The starting design is an 81-residue helical minibinder that lays its first two helices across strands and loops of its target, a SMODS-associating 2TM beta-strand rich effector domain-containing protein from Pseudomonadota.

Target: MNSYVITLLQGSTPIAAWGAVLSTLLAVIKIWEVWRARIRIEVGYNFTSNEHIGNQVIIRNLGATPLIITYWELVWCERKLLRWEQSRSINAEENVEDIKLAGHSSITLSFTEMQHFKTSPAALKGRTIYLRLYLAGRSRPIKRKVYD

Starting binder: GELSDAEQESAFLLANAYFANRLIAKLQALLRATPGGPPEERQRWRDKLRYAQAYLFNLRREASPDDRRIVDRMIAAFEAQ

Helix 1 follows the target from Arg88 to Val96 and also touches its Met114 and Gln115. Helix 2 meets the same stretch and reaches target Thr70, Tyr71 and Tyr134. All structures and effects here are a model's predictions, plausible but untested by experiment. Each variant is made from and compared with the reference, the best design so far.

What happens with serine in place of Glu9, valine for Lys26, glutamate for Leu27 and arginine for Lys48? The predicted loss is large, and the binder cannot be placed reliably. In the reference, Glu9, Lys26 and Lys48 form salt bridges with target Arg88, Glu93 and Asp98, while Leu27 covers target Val96, so both charged and hydrophobic contacts are at stake.

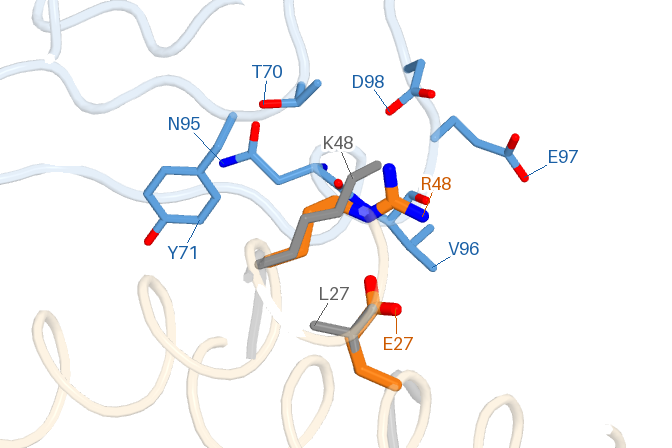
Arginine for Lys48 and glutamate for Leu27 are overlaid on the reference pose near target Val96 and Asp98, with old side chains gray, new ones orange and target residues blue. Throughout, dashed lines are the polar contacts of just the one model drawn; the discussion ignores those that don't recur across predictions.

How about asparagine in place of Lys26, glutamine for Lys48 and Glu62, and tryptophan for Tyr51? The modelled interaction gets much weaker, with no dependable pose. Lys48, on helix 2, normally hydrogen-bonds to the backbone of target Thr70, Asn95 and Val96, a network that neutral glutamine may struggle to hold.

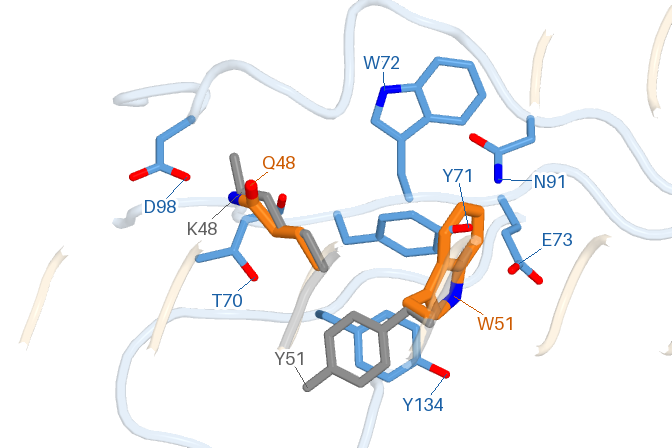
Glutamine for Lys48 and tryptophan for Tyr51, overlaid near target Thr70 and Tyr134.

And glutamine in place of Phe19, Lys48 and Glu62, with phenylalanine for Ala52? This is another large predicted loss, leaving the placement uncertain. The Lys48 charge goes, and a bulky ring may crowd target Tyr71 and Asn91, which Ala52 only grazes.

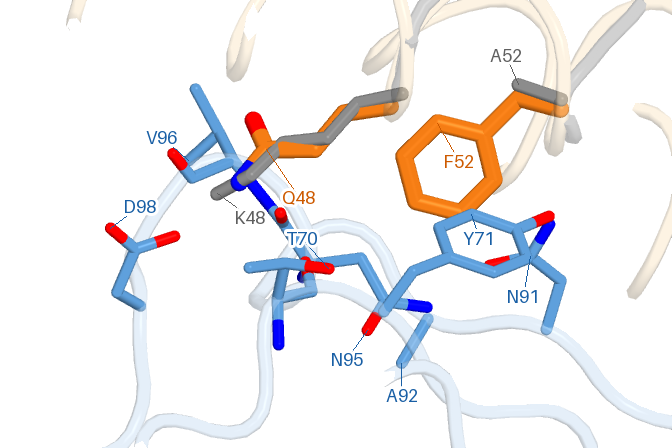
Glutamine for Lys48 and phenylalanine for Ala52, overlaid near target Thr70, Tyr71 and Asn91.

What of serine in place of Glu9, glutamine for Asn16, and phenylalanine for Leu23 and Tyr51? Predicted binding falls sharply, and no clear pose emerges. Leu23 fits against target Glu93, Asn95 and Val96, where a ring may be too large, though any of the changes could be responsible.

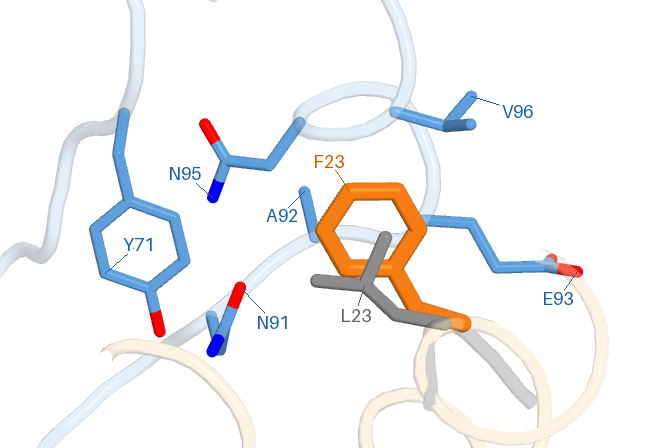
Phenylalanine for Leu23, overlaid near target Glu93, Asn95 and Val96.

How does helix 1 take leucine in place of Asn16 and histidine for Lys26? The model predicts a large loss and settles on no arrangement. Leucine cannot reproduce the hydrogen bond to target Gln115, and mostly neutral histidine is probably a poorer partner for target Glu93.

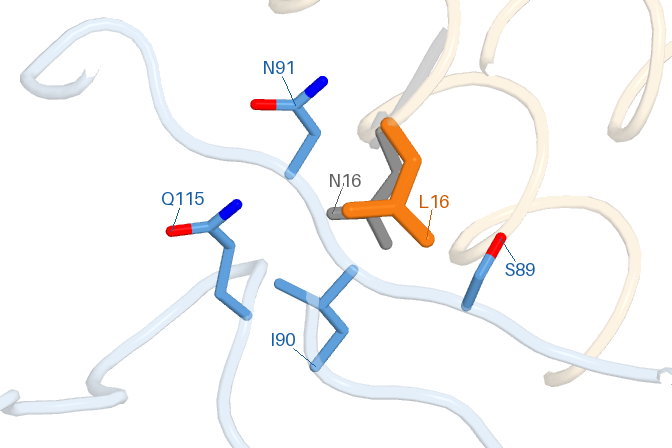
Leucine for Asn16, overlaid near target Ile90 and Gln115.

What follows from arginine in place of Gln8 and lysine for Phe19? The modelled interaction gets weaker. Lys19 still touches target Gln115 but lacks the ring's contact with target Met114, and Arg8 sits near target Lys118, which may repel it.

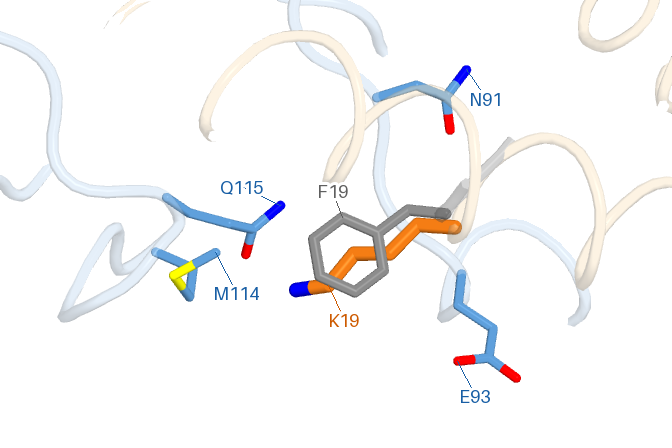
Lysine for Phe19, beside target Met114 and Gln115.

How does helix 2 take phenylalanine in place of Tyr55 and glutamine for Glu62? The pair brings a predicted gain and becomes the reference. Phe55 keeps the packing against target Glu73 and Ser89 through Asn91 without the hydroxyl's backbone hydrogen bonds, suggesting that the ring matters more. Position 62 shifts its hydrogen bond from the backbone of target Arg88 to that of Gln86.

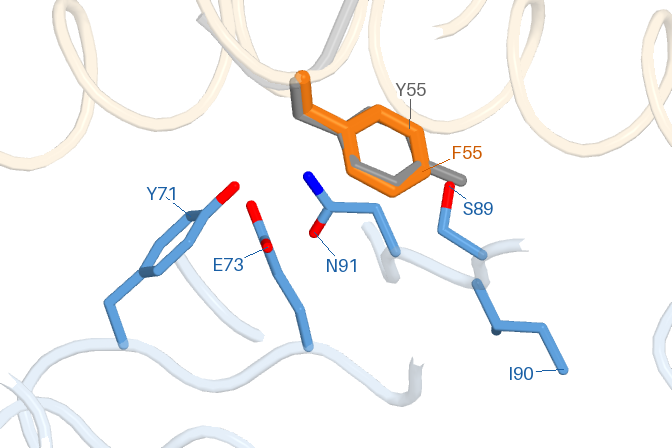
Phenylalanine for Tyr55, beside target Glu73, Ser89 and Asn91.

What about tyrosine in place of Asp5 and Arg22, phenylalanine for Lys26 and aspartate for Arg44? A large predicted loss follows, without a trustworthy pose. The changes remove the salt-bridge partners of target Glu93 and Asp98, and Asp44 may repel the latter.

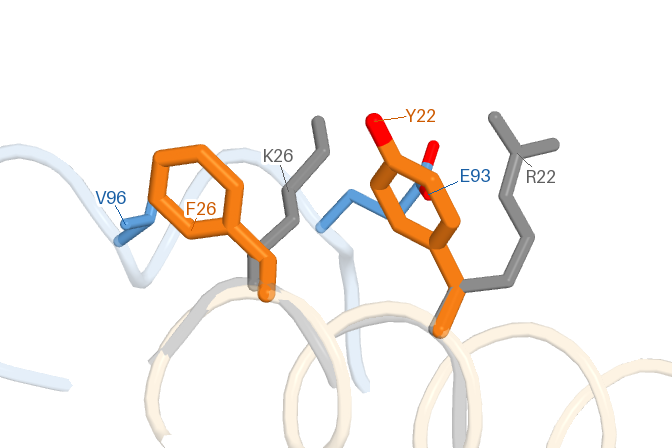
Phenylalanine for Lys26 and tyrosine for Arg22, overlaid near target Glu93 and Val96.

What if arginine in place of Gln8 and lysine for Phe19 come with glutamine for Lys26 and threonine for Ala52? The modelled interaction gets stronger, and all four carry forward. Lys19 now forms a salt bridge with target Glu94 and a hydrogen bond with target Gln115, and binder Arg22 also pairs with that glutamate. Gln26 gives up the bridge to target Glu93. Since the first two changes lost ground earlier, their effect seems to depend on their surroundings.

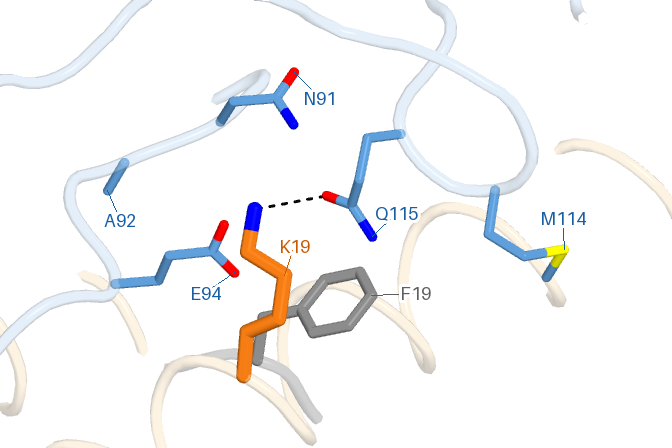
Lysine for Phe19, beside target Glu94 and Gln115.

Where do phenylalanine in place of Lys19, arginine for Gln26 and Tyr51, and glycine for Gln62 lead? They lead to a large predicted loss. The bridges to target Glu94 vanish, as does the hydrogen bond from Gln62, which in the reference reaches the backbone of target Ser89. New bridges from Arg26 to target Glu93 and Glu97 apparently cannot compensate.

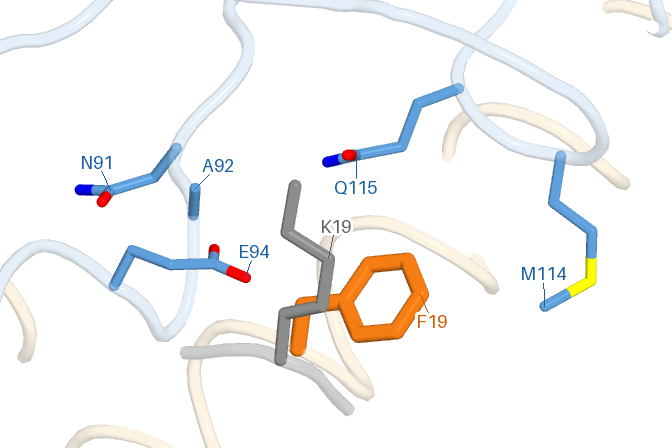
Phenylalanine for Lys19, beside target Glu94 and Gln115.

How do threonine in place of Lys19 and asparagine for Gln62 fare? They weaken the modelled interaction. Thr19 touches target Ala92 instead of Glu94 and Gln115, and Asn62 bonds to the target backbone at Gln86 instead of Ser89. Both shorter side chains may lack the necessary reach.

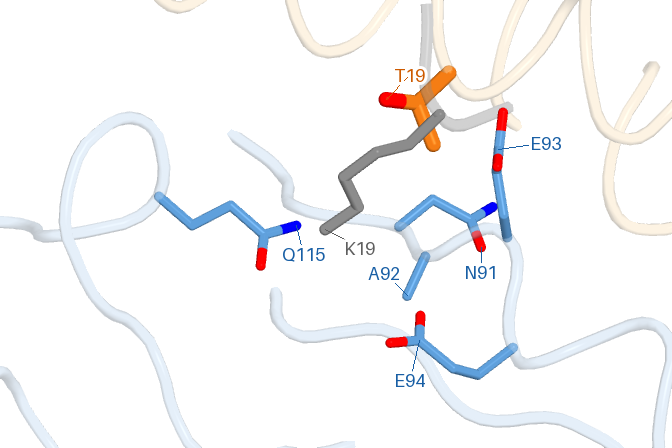
Threonine for Lys19, beside target Ala92 and Glu94.

What comes of glutamine in place of Arg8, tryptophan for Gln26, methionine for Tyr51 and tyrosine for Phe55? Predicted binding is far weaker and the pose unresolved. Losing the Tyr51 ring from against target Tyr71 and Tyr134 is one plausible cause, and crowding of target Val96 by tryptophan is another.

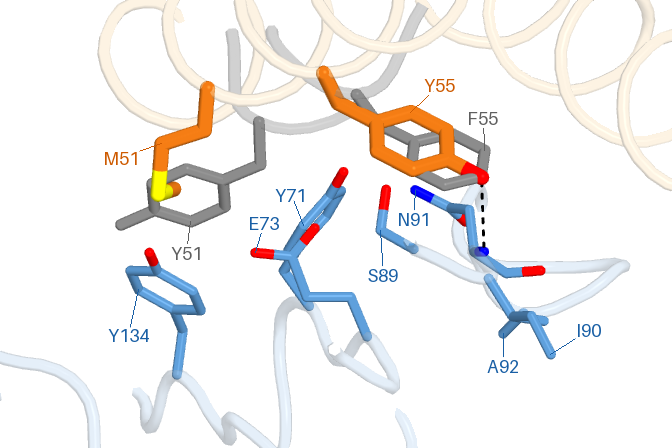
Tyrosine for Phe55 and methionine for Tyr51, beside target Tyr71, Asn91 and Tyr134.

And aspartate in place of Ala11 with leucine for Lys48? The predicted loss is large, with no convincing placement. Ala11 only brushes target Met114, so suspicion falls mainly on Leu48, which can supply neither lysine's hydrogen bonds to the target backbone nor its bridge to target Asp98.

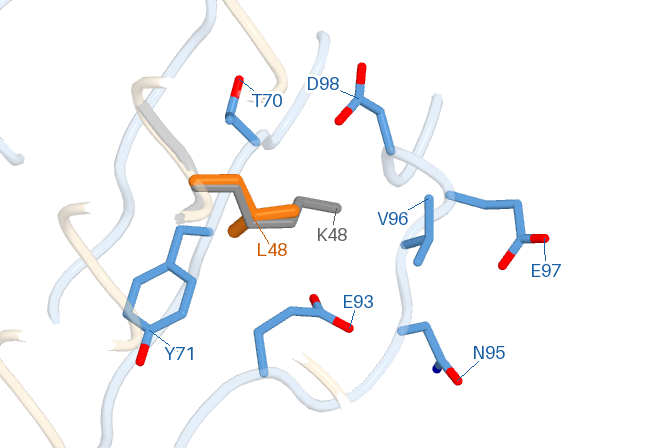
Leucine for Lys48, overlaid near target Thr70, Val96 and Asp98.

What about methionine in place of Lys19, phenylalanine for Leu23, lysine for Leu27 and histidine for Asn58? The modelled interaction weakens greatly, and its geometry is uncertain. Methionine cannot form a salt bridge with target Glu94, and both replaced leucines had offered hydrophobic cover to target Val96.

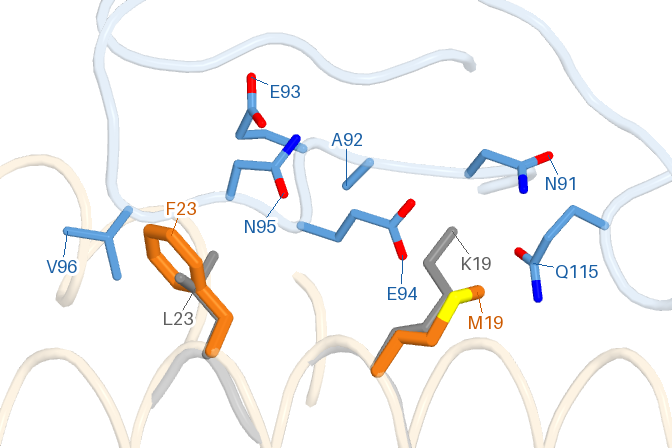
Methionine for Lys19 and phenylalanine for Leu23, overlaid near target Glu94 and Val96.

How do isoleucine in place of Leu23, lysine for Leu27, aspartate for Tyr51 and glutamine for Asn58 compare? They give a large predicted loss and no reliable pose. Charges replace side chains that rested against target Val96, Tyr71 and Tyr134, probably a poor match for those largely nonpolar surfaces.

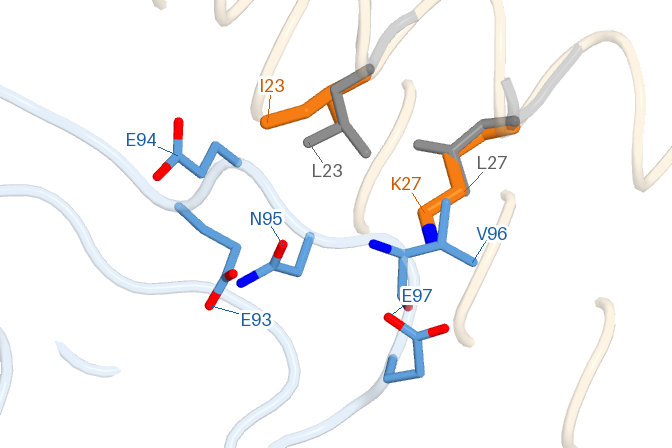
Isoleucine for Leu23 and lysine for Leu27, overlaid near target Asn95 and Val96.

What happens with threonine in place of Tyr51 and glutamate for Gln62? The modelled interaction becomes much weaker. The contacts do not explain it, since both positions keep their partners, though small threonine may cover target Tyr71 and Tyr134 less fully.

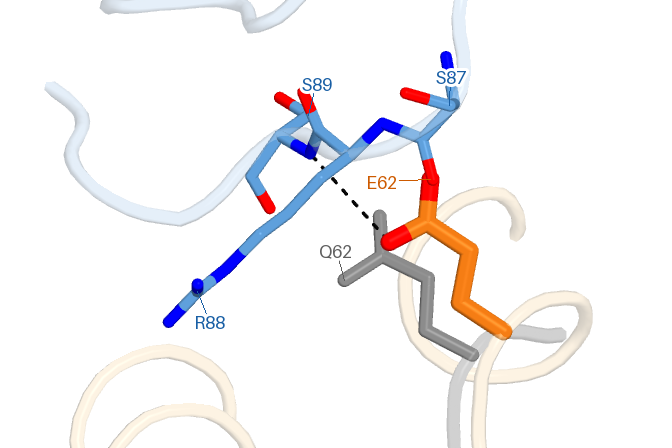
Glutamate for Gln62, beside target Arg88 and Ser89.

What of isoleucine in place of Thr52 and threonine for Leu59? The result is a predicted loss. Ile52 makes fuller contact with target Tyr71, but position 59 loses its light touch on target Ser89, and Gln62 no longer bonds to that residue's backbone. The added packing may come at the expense of how helix 2 sits.

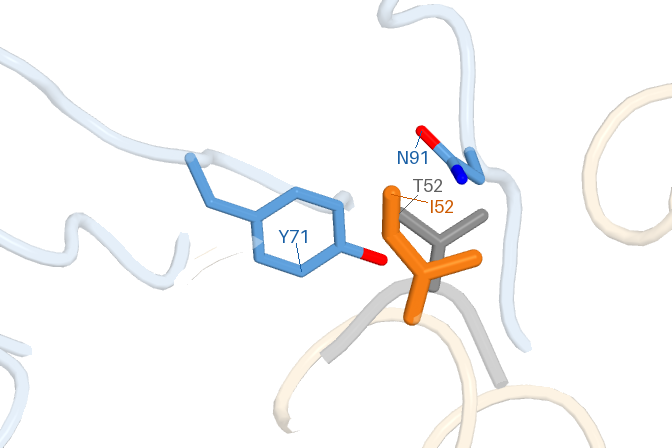
Isoleucine for Thr52, beside target Tyr71 and Asn91.

How about histidine in place of Phe12, serine for Asn16, arginine for Phe57 and isoleucine for Val71? This is a predicted gain, and all four are kept. His12 preserves packing against target Ile90 and Gln115 and hydrogen-bonds to target Asn91, as Asn16 did before. Ser16 retains the bond to the backbone of target Ile90. Binder Arg57 and Ile71 make no lasting target contact, but indirect contributions cannot be excluded.

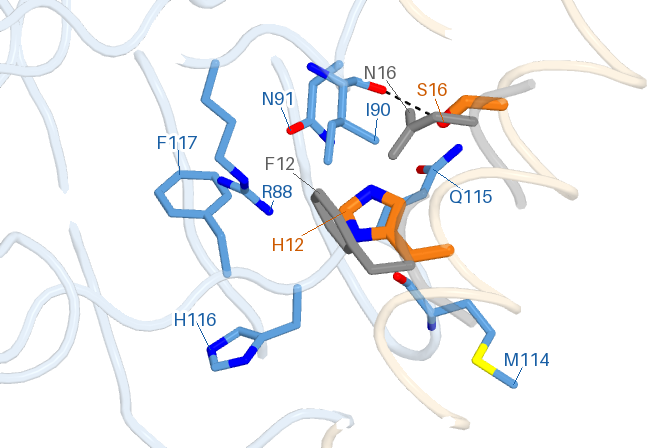
Histidine for Phe12 and serine for Asn16, beside target Ile90, Asn91 and Gln115.

That variant is the best overall, a large predicted gain over the start: GELSDAERESAHLLASAYKANRLIAQLQALLRATPGGPPEERQRWRDKLRYTQAFLRNLRRQASPDDRRIIDRMIAAFEAQ

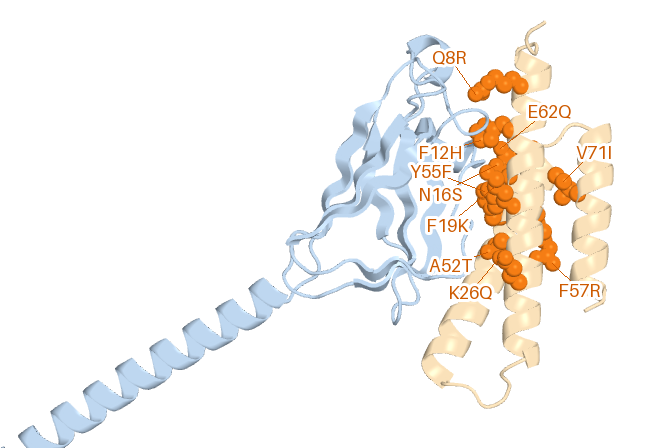
The final complex, with the target pale blue, the binder pale orange and side chains that differ from the start as orange spheres.

For this target, the predictions favor a binder that holds the loop from Ser89 to Asp98 with both helices. On helix 2, that means lysine at 48 for the target backbone and Asp98, arginine at 44 for the same aspartate, and tyrosine at 51 against target Tyr71 and Tyr134. Phenylalanine at 55 adds packing, and glutamine at 62 a backbone hydrogen bond. On helix 1, they favor histidine at 12 and serine at 16 near target Ile90 and Asn91, lysine at 19 where it can reach target Glu94, and leucines at 23 and 27 over target Val96.

The changes came in groups, so these individual roles remain inferences. Still, every variant replacing binder Lys48, Tyr51, Leu23 or Leu27 shows a large predicted loss, even when the substitute is similar. The predictions therefore favor leaving those four alone, keeping new charges off the nonpolar contacts, and preserving positive partners for the target's acidic loop.